# Swapping residues on a nanobody against a Campylobacteraceae cation transporter

The starting design is a 112-residue nanobody modelled against a cation transporter from Campylobacteraceae, possibly just one domain of it. All structures and binding effects here are computed, and only experiments could confirm them.

Target: MEITTKDVLRVISYCSLIHHINGRLRVRVSPSIKKELNGFSKAEIESYGHEIKSAIENFSGIKNVKVNKKVASVTIEYDSEILPKSFWDDLLNGKNADEAVVKFNQLIKESA

Starting nanobody: EVQLVESGGGLVQAGGSLRLSCVASGITDGLFIMAWYRQPPGNERDWVATIQVAGTNYADSVKGRFTVSRDNAKNTLYLQMNSLEPEDTATYYCWDALNQIWGQGTLVTVSS

Predicted complex (target, then binder):
């Protein structure tokens, strides 16, 4: 399965902040994401999830990505000098999201 | 090709209401993260509101007065603007994150 910029942004649209301190971000993934997964087998869903996690892990400035499937949460540890807290806040809350999406696309380019 | 077309702008007295629409055409990937921005005359474009699958967020200056919503069946984003003030005078723009496109804008003028 090939992961695009749009695929990651689509997943982000289902995410809401649980907790965010400088360098450490925790989000909840809305159960409504199941609508995107309709028609996929269990194996395909697991592969897609792994590919999304791996894509994020390869971004410059990401230190660790931890998925907790039981509570549908993701914890990201990051270098705030490379990816400032405001980048994440803007991307997830939508403030200055146009600038955040530009930076996000640059990160994907660099990780390819 | 994806296009966004705003409508519903016009002249309104302070205290009045307007509903802006943004119709998206040429969509192949769905709409997931969308926003309203505005540009007051002679000023920079400011963020107004964002709608994601997981929720909505507003600029402090419009919170409680403006409501963003969407109708996915019509590929249409709305901005309900109540209790309008002269400071709300601006060209209002619709933005889509996945395709990174802007509409052409619709002018809102609020007279005292």
């Amino acid at each position: 399965m090939e992961i695009t910029t749009k695929d990651v942004l689509r997943v982000i649209s289902y995410c809401s902040l649980i907790h965010h301190i400088n360098g450490r971000l925790r989000v909840r993934v809305s159960p409504s994401i199941k609508k995107e997964l309709n028609g996929f087998s269990k194996a395909e869903i697991e592969s897609y999830g792994h590919e999304i996690k791996s894509a994020i892990e390869n971004f410059s400035g990401i230190k660790n990505v931890k998925v907790n499937k039981k509570v549908a949460s993701v914890t990201i540890e990051y270098d705030s000098e490379i990816l400032p807290k405001s980048f994440w806040d803007d991307l997830l809350n939508g403030k200055n999201a146009d600038e955040a999406v530009v930076k996000f696309n640059q990160l994907i380019k660099e990780s390819a | 090709e994806v296009q966004l077309v705003e409508s519903g702008g016009g002249l309104v007295q302070a205290g009045g209401s307007l509903r802006l629409s943004c119709v998206a055409s040429g969509i192949t990937d769905g709409l997931f993260i969308m926003a309203w921005y505005r540009q007051p005359p002679g000023n920079e474009r400011d963020w107004v509101a964002t709608i994601q699958v997981a929720g909505t967020n507003y600029a402090d200056s419009v919170k409680g007065r403006f409501t963003v919503s969407r109708d996915n069946a019509k590929n249409t984003l709305y901005l309900q603007m109540n209790s309008l003030e002269p400071e709300d005078t601006a060209t209002y723009y619709c933005w889509d994150a996945l395709n990174q496109i802007w509409g052409q804008g619709t002018l809102v003028t609020v007279s005292s």

Numbering is sequential along each chain, with no antibody scheme. The nanobody's CDR1 sits by target K6, R10, S13 and Y14. CDR2 forms backbone hydrogen bonds with target S13 and reaches L92 to G94, while CDR3 spans target K6, L9 and the A97 to N105 helix. The framework joins in, with binder Y37, W47 and W102 against the target's G94 to D98 stretch.

Swaps are always in the binder. Each variant is compared with the parent sequence, meaning the best design so far.

## 1. D29E

For D29E in CDR1, the predicted effect is neutral. The longer acid keeps the salt bridge to target K6 but loses a backbone hydrogen bond to R10. With no net gain, the parent sequence keeps aspartate.

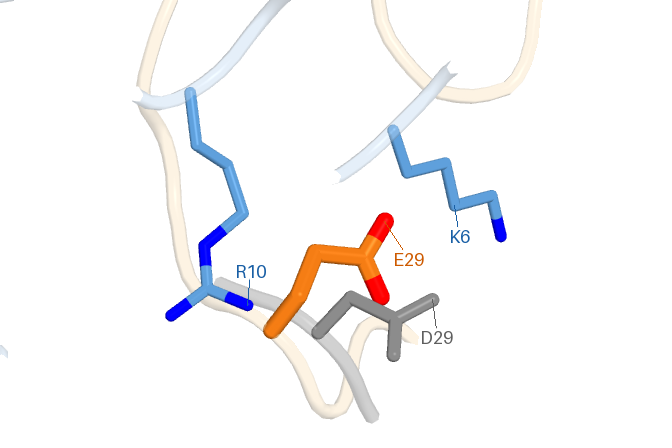
D29E near target K6 and R10, with the old side chain gray, the new one orange and target residues blue. Only one of the repeated predictions is pictured each time, with dashes for its possible hydrogen bonds; some don't hold up in repeat predictions, and the text doesn't count them.

## 2. A54P

A54P in CDR2 has a negative predicted effect. Proline touches target Y14, C15 and S16, but alanine's backbone hydrogen bond to S13 disappears, plausibly because proline has no amide hydrogen to donate. Binder Q52 also loses its hold on target S13 and L92.

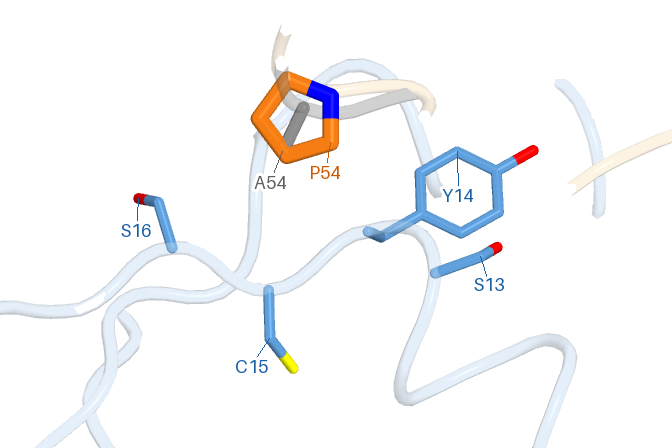
A54P beside target S13, Y14, C15 and S16.

## 3. I33V

The predicted effect of I33V in CDR1 is negative. Valine still rests against target S13, and binder L98 even gains contact with target R10, so the contacts don't explain the drop. The smaller side chain may leave space unfilled.

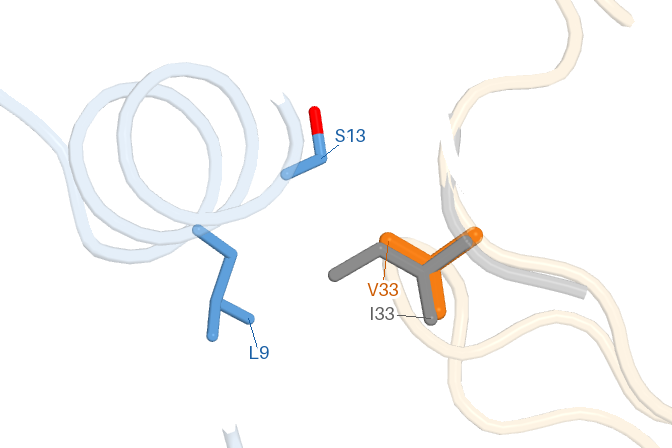
I33V with target L9 and S13.

## 4. Q52N/V53L/A54T

Q52N/V53L/A54T gives a strongly negative predicted effect. The shorter N52 hardly reaches target S13 and L92, losing glutamine's hydrogen bond to the L92 backbone. L53 preserves valine's contacts, but T54 drops the backbone bond to target S13. Either loss could matter.

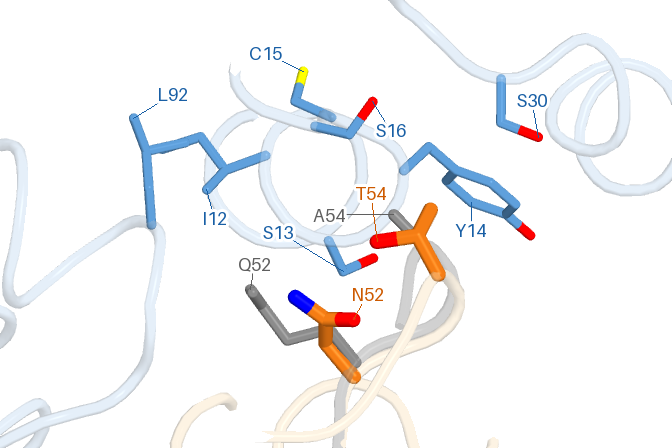
Q52N and A54T near target S13, Y14 and L92.

## 5. A97W

With A97W in CDR3, the predicted effect is strongly negative. The binder's alanine only grazes target L9 and V101, and tryptophan leaves the complex without a reliable pose. Light contact need not mean spare room: the indole is probably too large here.

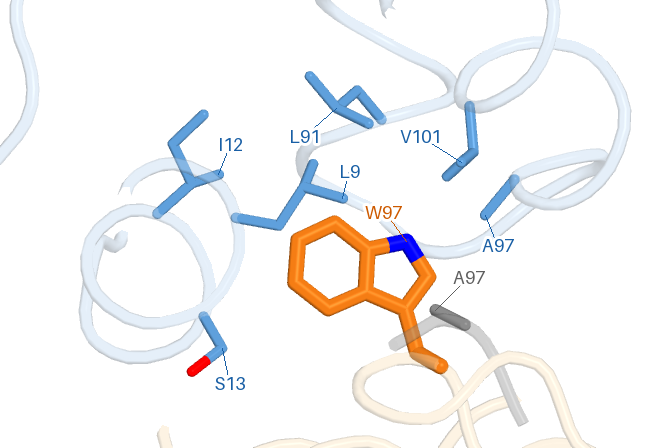
Binder A97W among target L9, I12, L91 and V101.

## 6. V53F/A54G/L98I

V53F/A54G/L98I is strongly negative in its predicted effect, and no dependable binding geometry emerges. The swaps alter both the CDR2 contact with target S13 and Y14 and the CDR3 contact with K6 and L9, so the cause can't be narrowed down.

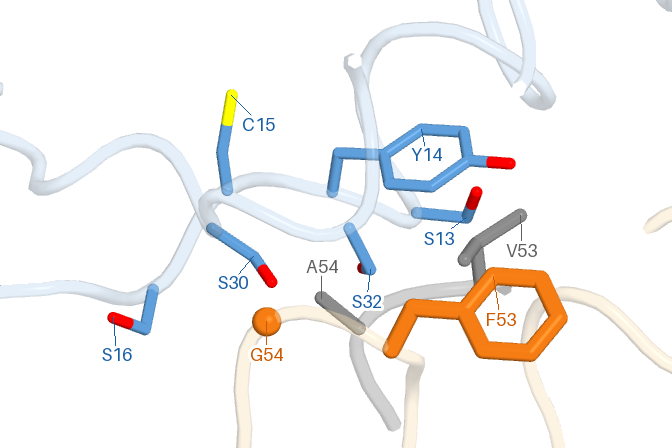
V53F and A54G around target S13, Y14 and S32.

## 7. I33M/V53S/A54G

For I33M/V53S/A54G, the predicted effect is negative. M33 still meets target S13, and the CDR2 backbone bonds survive. However, S53 no longer nestles against target S13, G54 leaves Y14, and binder Q52 and N57 lose packing too. Backbone bonds alone seem insufficient without side chains filling in around them.

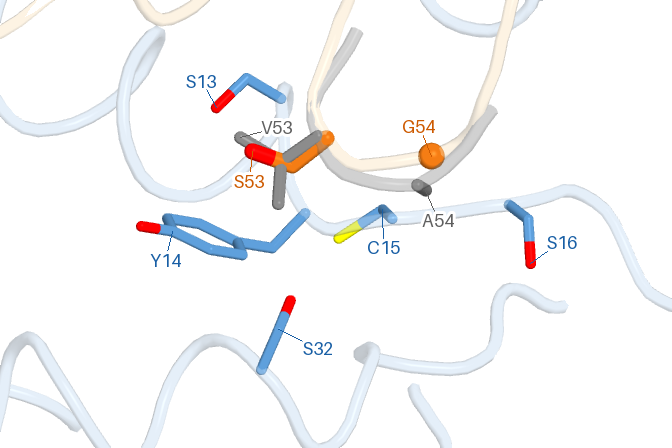
V53S and A54G beside target S13 and Y14.

## 8. T50S

T50S in CDR2 produces a negative predicted effect. Serine keeps both the hydrogen bond to the target G94 backbone and the close contact there, so the contacts offer no explanation. Threonine's methyl may help hold the hydroxyl in place.

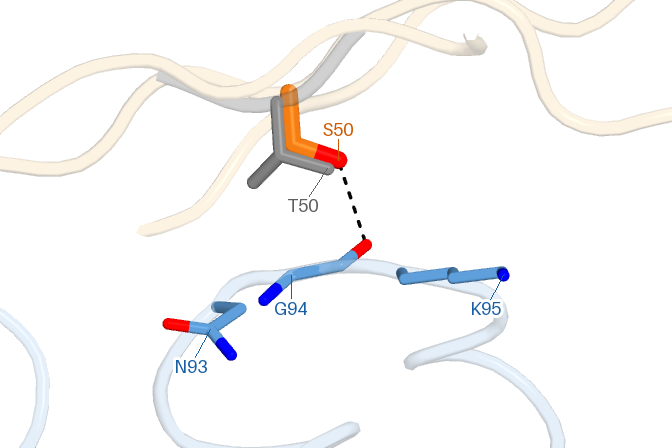
T50S next to target N93, G94 and K95.

## 9. T50H/Q52M/W95N

The predicted effect of T50H/Q52M/W95N is strongly negative, with no trustworthy pose. The swaps remove the side chains that hydrogen-bond to target G94 and L92, along with the large ring covering target A97, D98 and V101. Any of these could be responsible.

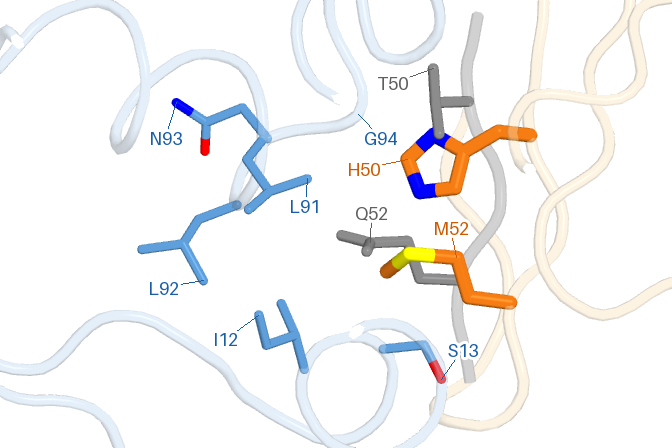
T50H and Q52M near target S13, L92 and G94.

## 10. I33L/N99L/Q100L

I33L/N99L/Q100L has a negative predicted effect. L33 only brushes target S13. In CDR3, leucines cannot make the hydrogen bonds that N99 and Q100 form with target K6 and N105, although L100 still touches V101. Binder Q52 also loses its bond to target L92. The added hydrophobicity apparently fails to compensate.

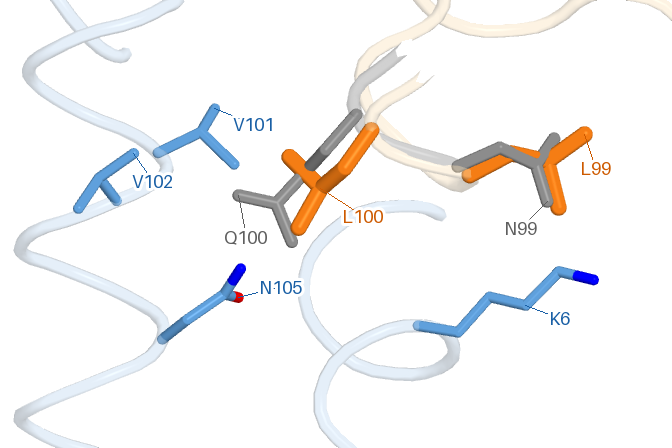
N99L and Q100L with target K6, V101 and N105.

## 11. I33F

For I33F, the predicted effect is positive. Isoleucine lies against target S13, whereas phenylalanine reaches target A97, and binder Q52 moves its hydrogen bond from the target L92 backbone to L91. The ring likely fills nonpolar space that the smaller side chains miss. This variant becomes the parent sequence.

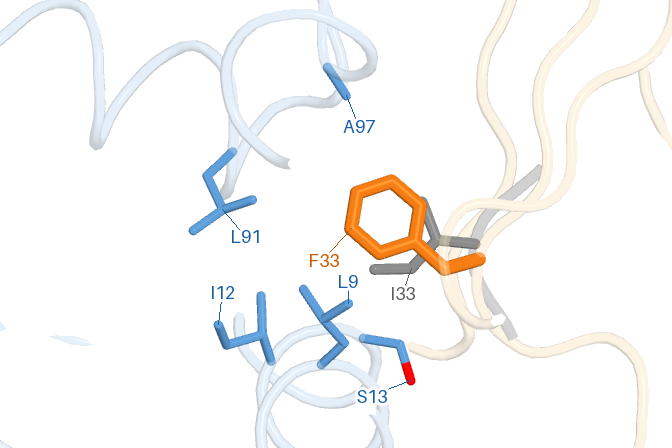
I33F among target L9, S13, L91 and A97.

## 12. N57F

N57F in CDR2 gives a strongly negative predicted effect. Asparagine's hydrogen bond to the target N93 backbone goes, and the ring merely skims S16 in a shifted pose. Binder F32 leaves target Y14 and E36, and F33 leaves target A97. In this parent sequence, N57 may help fix the orientation.

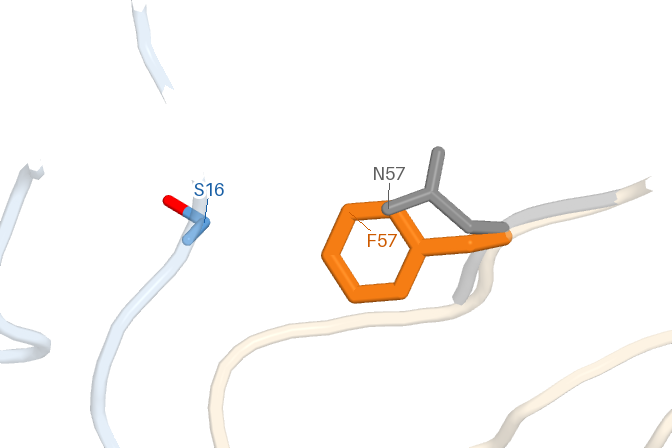
N57F near target S16, with the old binder laid onto the new pose.

## 13. F33M/V53G/W95F

With F33M/V53G/W95F, the predicted effect is strongly negative. M33 touches target S13 instead of A97. G53 keeps the backbone bond to target S13 and adds one to S32, but loses valine's packing. F95 retains only target D98, which binder Y37 now lets go of. Shrinking these side chains together probably hollows out the interface.

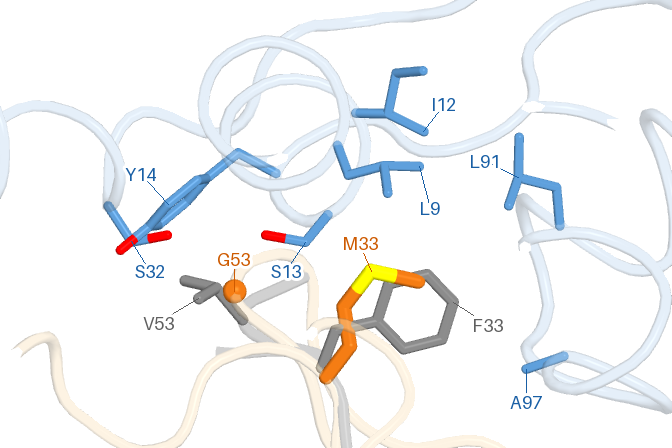
F33M and V53G with target S13, Y14, S32 and A97.

## 14. Q52Y/V53E/N57A

Q52Y/V53E/N57A also comes out with a strongly negative predicted effect. E53 gains a salt bridge to target K35, but Y52 lacks the hydrogen bond to L91 and A57 has no lasting contact. The pose shifts, again pulling binder F32 off target Y14 and E36. A new salt bridge does not guarantee a better interface.

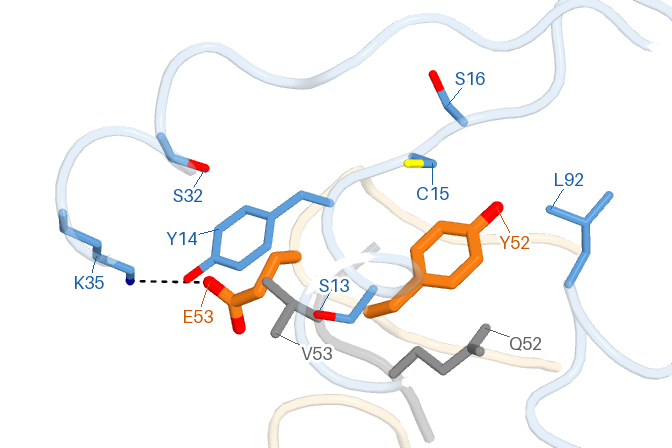
Q52Y and V53E near target S13, Y14 and K35.

## 15. D29E

On the F33 parent sequence, the predicted effect of D29E is again neutral. Here aspartate pairs with target R10, while glutamate makes only glancing contact with K6 and R10. That particular bridge seems to count for little, and D29 stays.

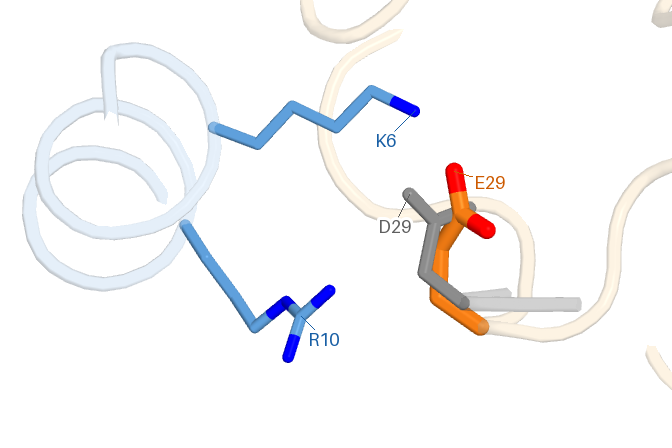
D29E beside target K6 and R10.

## 16. F32E/Q52F/A54V

F32E/Q52F/A54V has a positive predicted effect. Where F32 simply leans on target R10 and Y14, E32 forms a salt bridge and a hydrogen bond with them, despite the like charge of nearby target E36. F52 trades glutamine's hydrogen bond for broad contact with target S13 and L92 to G94. V54 keeps the backbone bond to target S13, and binder F33 adds target L9 and S13.

Better charge pairing and fuller packing are both plausible reasons, but no swap is isolated. All three carry forward.

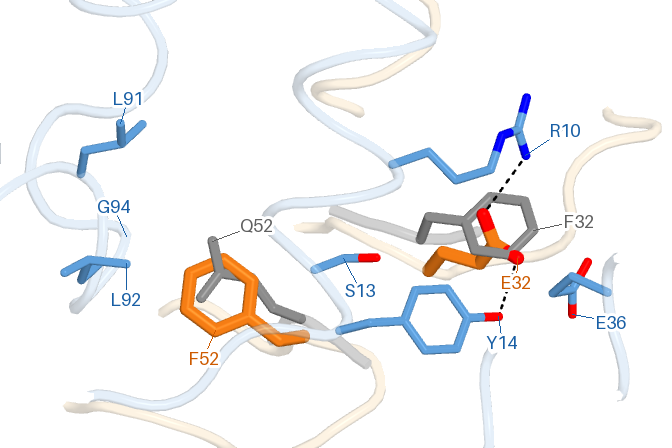
F32E and Q52F with target R10, S13, Y14, E36 and L92.

## 17. F52T/V54Y/Q100Y

The predicted effect of F52T/V54Y/Q100Y is strongly negative. T52 loses steady contact with the target. Y54 hydrogen-bonds to target S30 in place of S13, and Y100 to D98 in place of N105. The pose moves, breaking the binder's D29 and E32 salt bridges to target K6 and R10, so the new bonds seem a poor exchange.

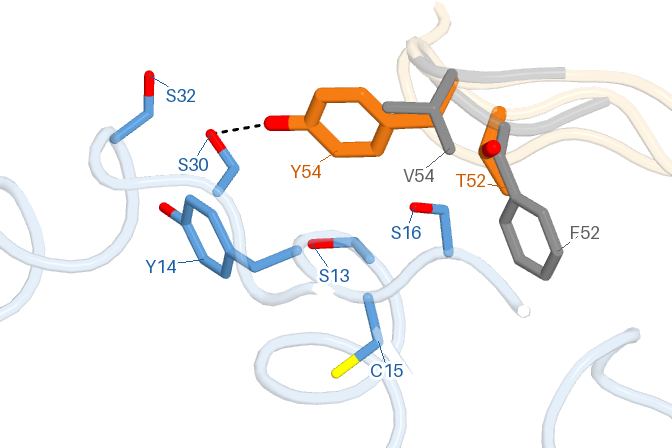
F52T and V54Y near target S13, Y14 and S30, with the old binder laid onto the new pose.

## 18. N57F

For N57F on the current parent sequence, the predicted effect is positive. The hydrogen bond to target N93 is again lost, but now the pose holds and the ring lies against L92 and N93. Binder F52 gives up target N93 and gains I12.

The same swap is strongly negative in variant 12, so F32E/Q52F/A54V changes what this position tolerates, perhaps by steadying the pose or supplying a neighboring ring. F57 joins the parent sequence.

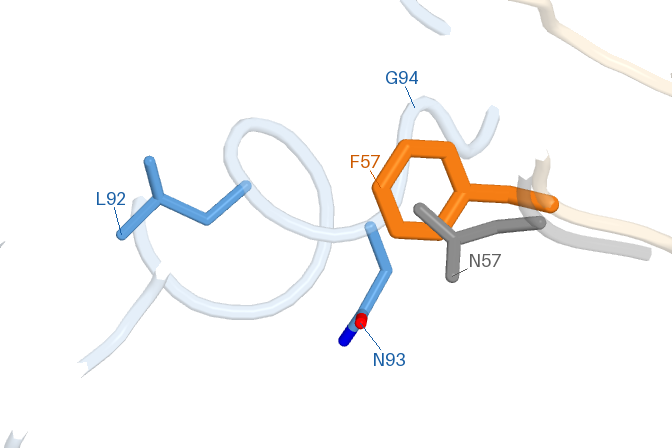
N57F against target L92, N93 and G94.

## 19. D29T/F52L/V53T

D29T/F52L/V53T yields a negative predicted effect. Uncharged T29 loses the salt bridges to target K6 and R10. L52 keeps target S13 but not I12 or G94, and T53 retains its backbone bond to S13 while losing the packing there. Each loss could contribute.

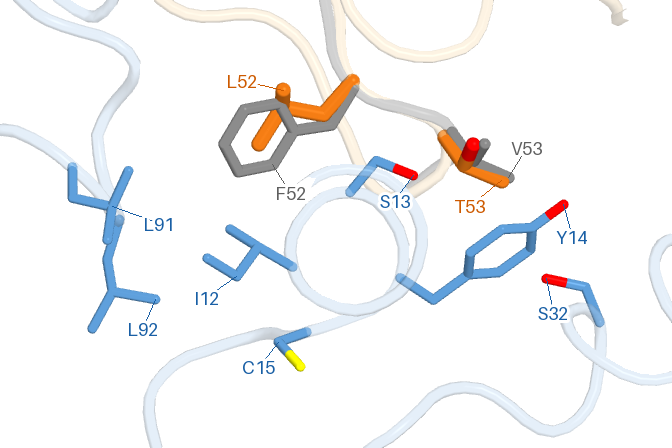
F52L and V53T near target I12, S13 and Y14.

## What this target wants

The best design is variant 18, carrying F32E/I33F/Q52F/A54V/N57F. Its modelled interface is confident, and its predicted effect relative to the start is strongly positive.

Final nanobody: EVQLVESGGGLVQAGGSLRLSCVASGITDGLEFMAWYRQPPGNERDWVATIFVVGTFYADSVKGRFTVSRDNAKNTLYLQMNSLEPEDTATYYCWDALNQIWGQGTLVTVSS

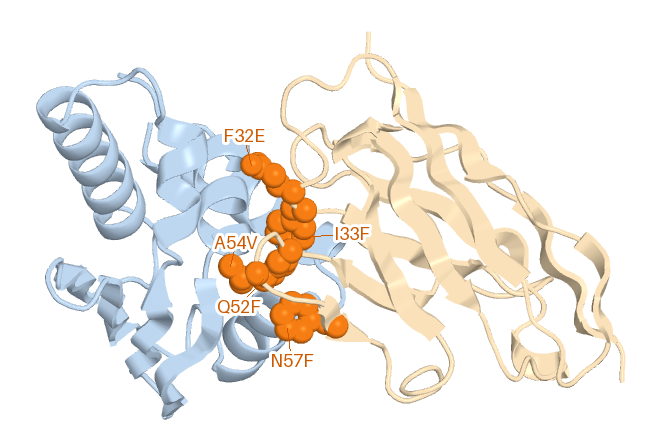
The final complex, with the target pale blue, the binder pale orange and side chains that differ from the start as orange spheres.

The predictions favor phenylalanine at binder 33, against target L9, S13 and A97, and at 52, against target I12, S13 and G94. They favor it at 57, over target L92 and N93, only with E32, F52 and V54 already present. Binder 53 and 54 suit compact nonpolar side chains that preserve backbone bonds to target S13 and cover Y14. The preference for E32, F52 and V54 rests on their joint result.

Around these, the favored design places acids at binder 29 and 32 facing target K6 and R10, and T50 at target G94. It keeps binder N99 and Q100 hydrogen-bonded to target K6 and N105, L98 against L9, and W95 over A97 to V101. Binder Y37, W47 and W102 contact the target's G94 to D98 stretch but are never varied.

The predictions argue against proline at binder 54, tryptophan at 97, and trimming 33 or 50. They also disfavor combinations that give up existing packing and hydrogen bonds, even when new polar contacts appear.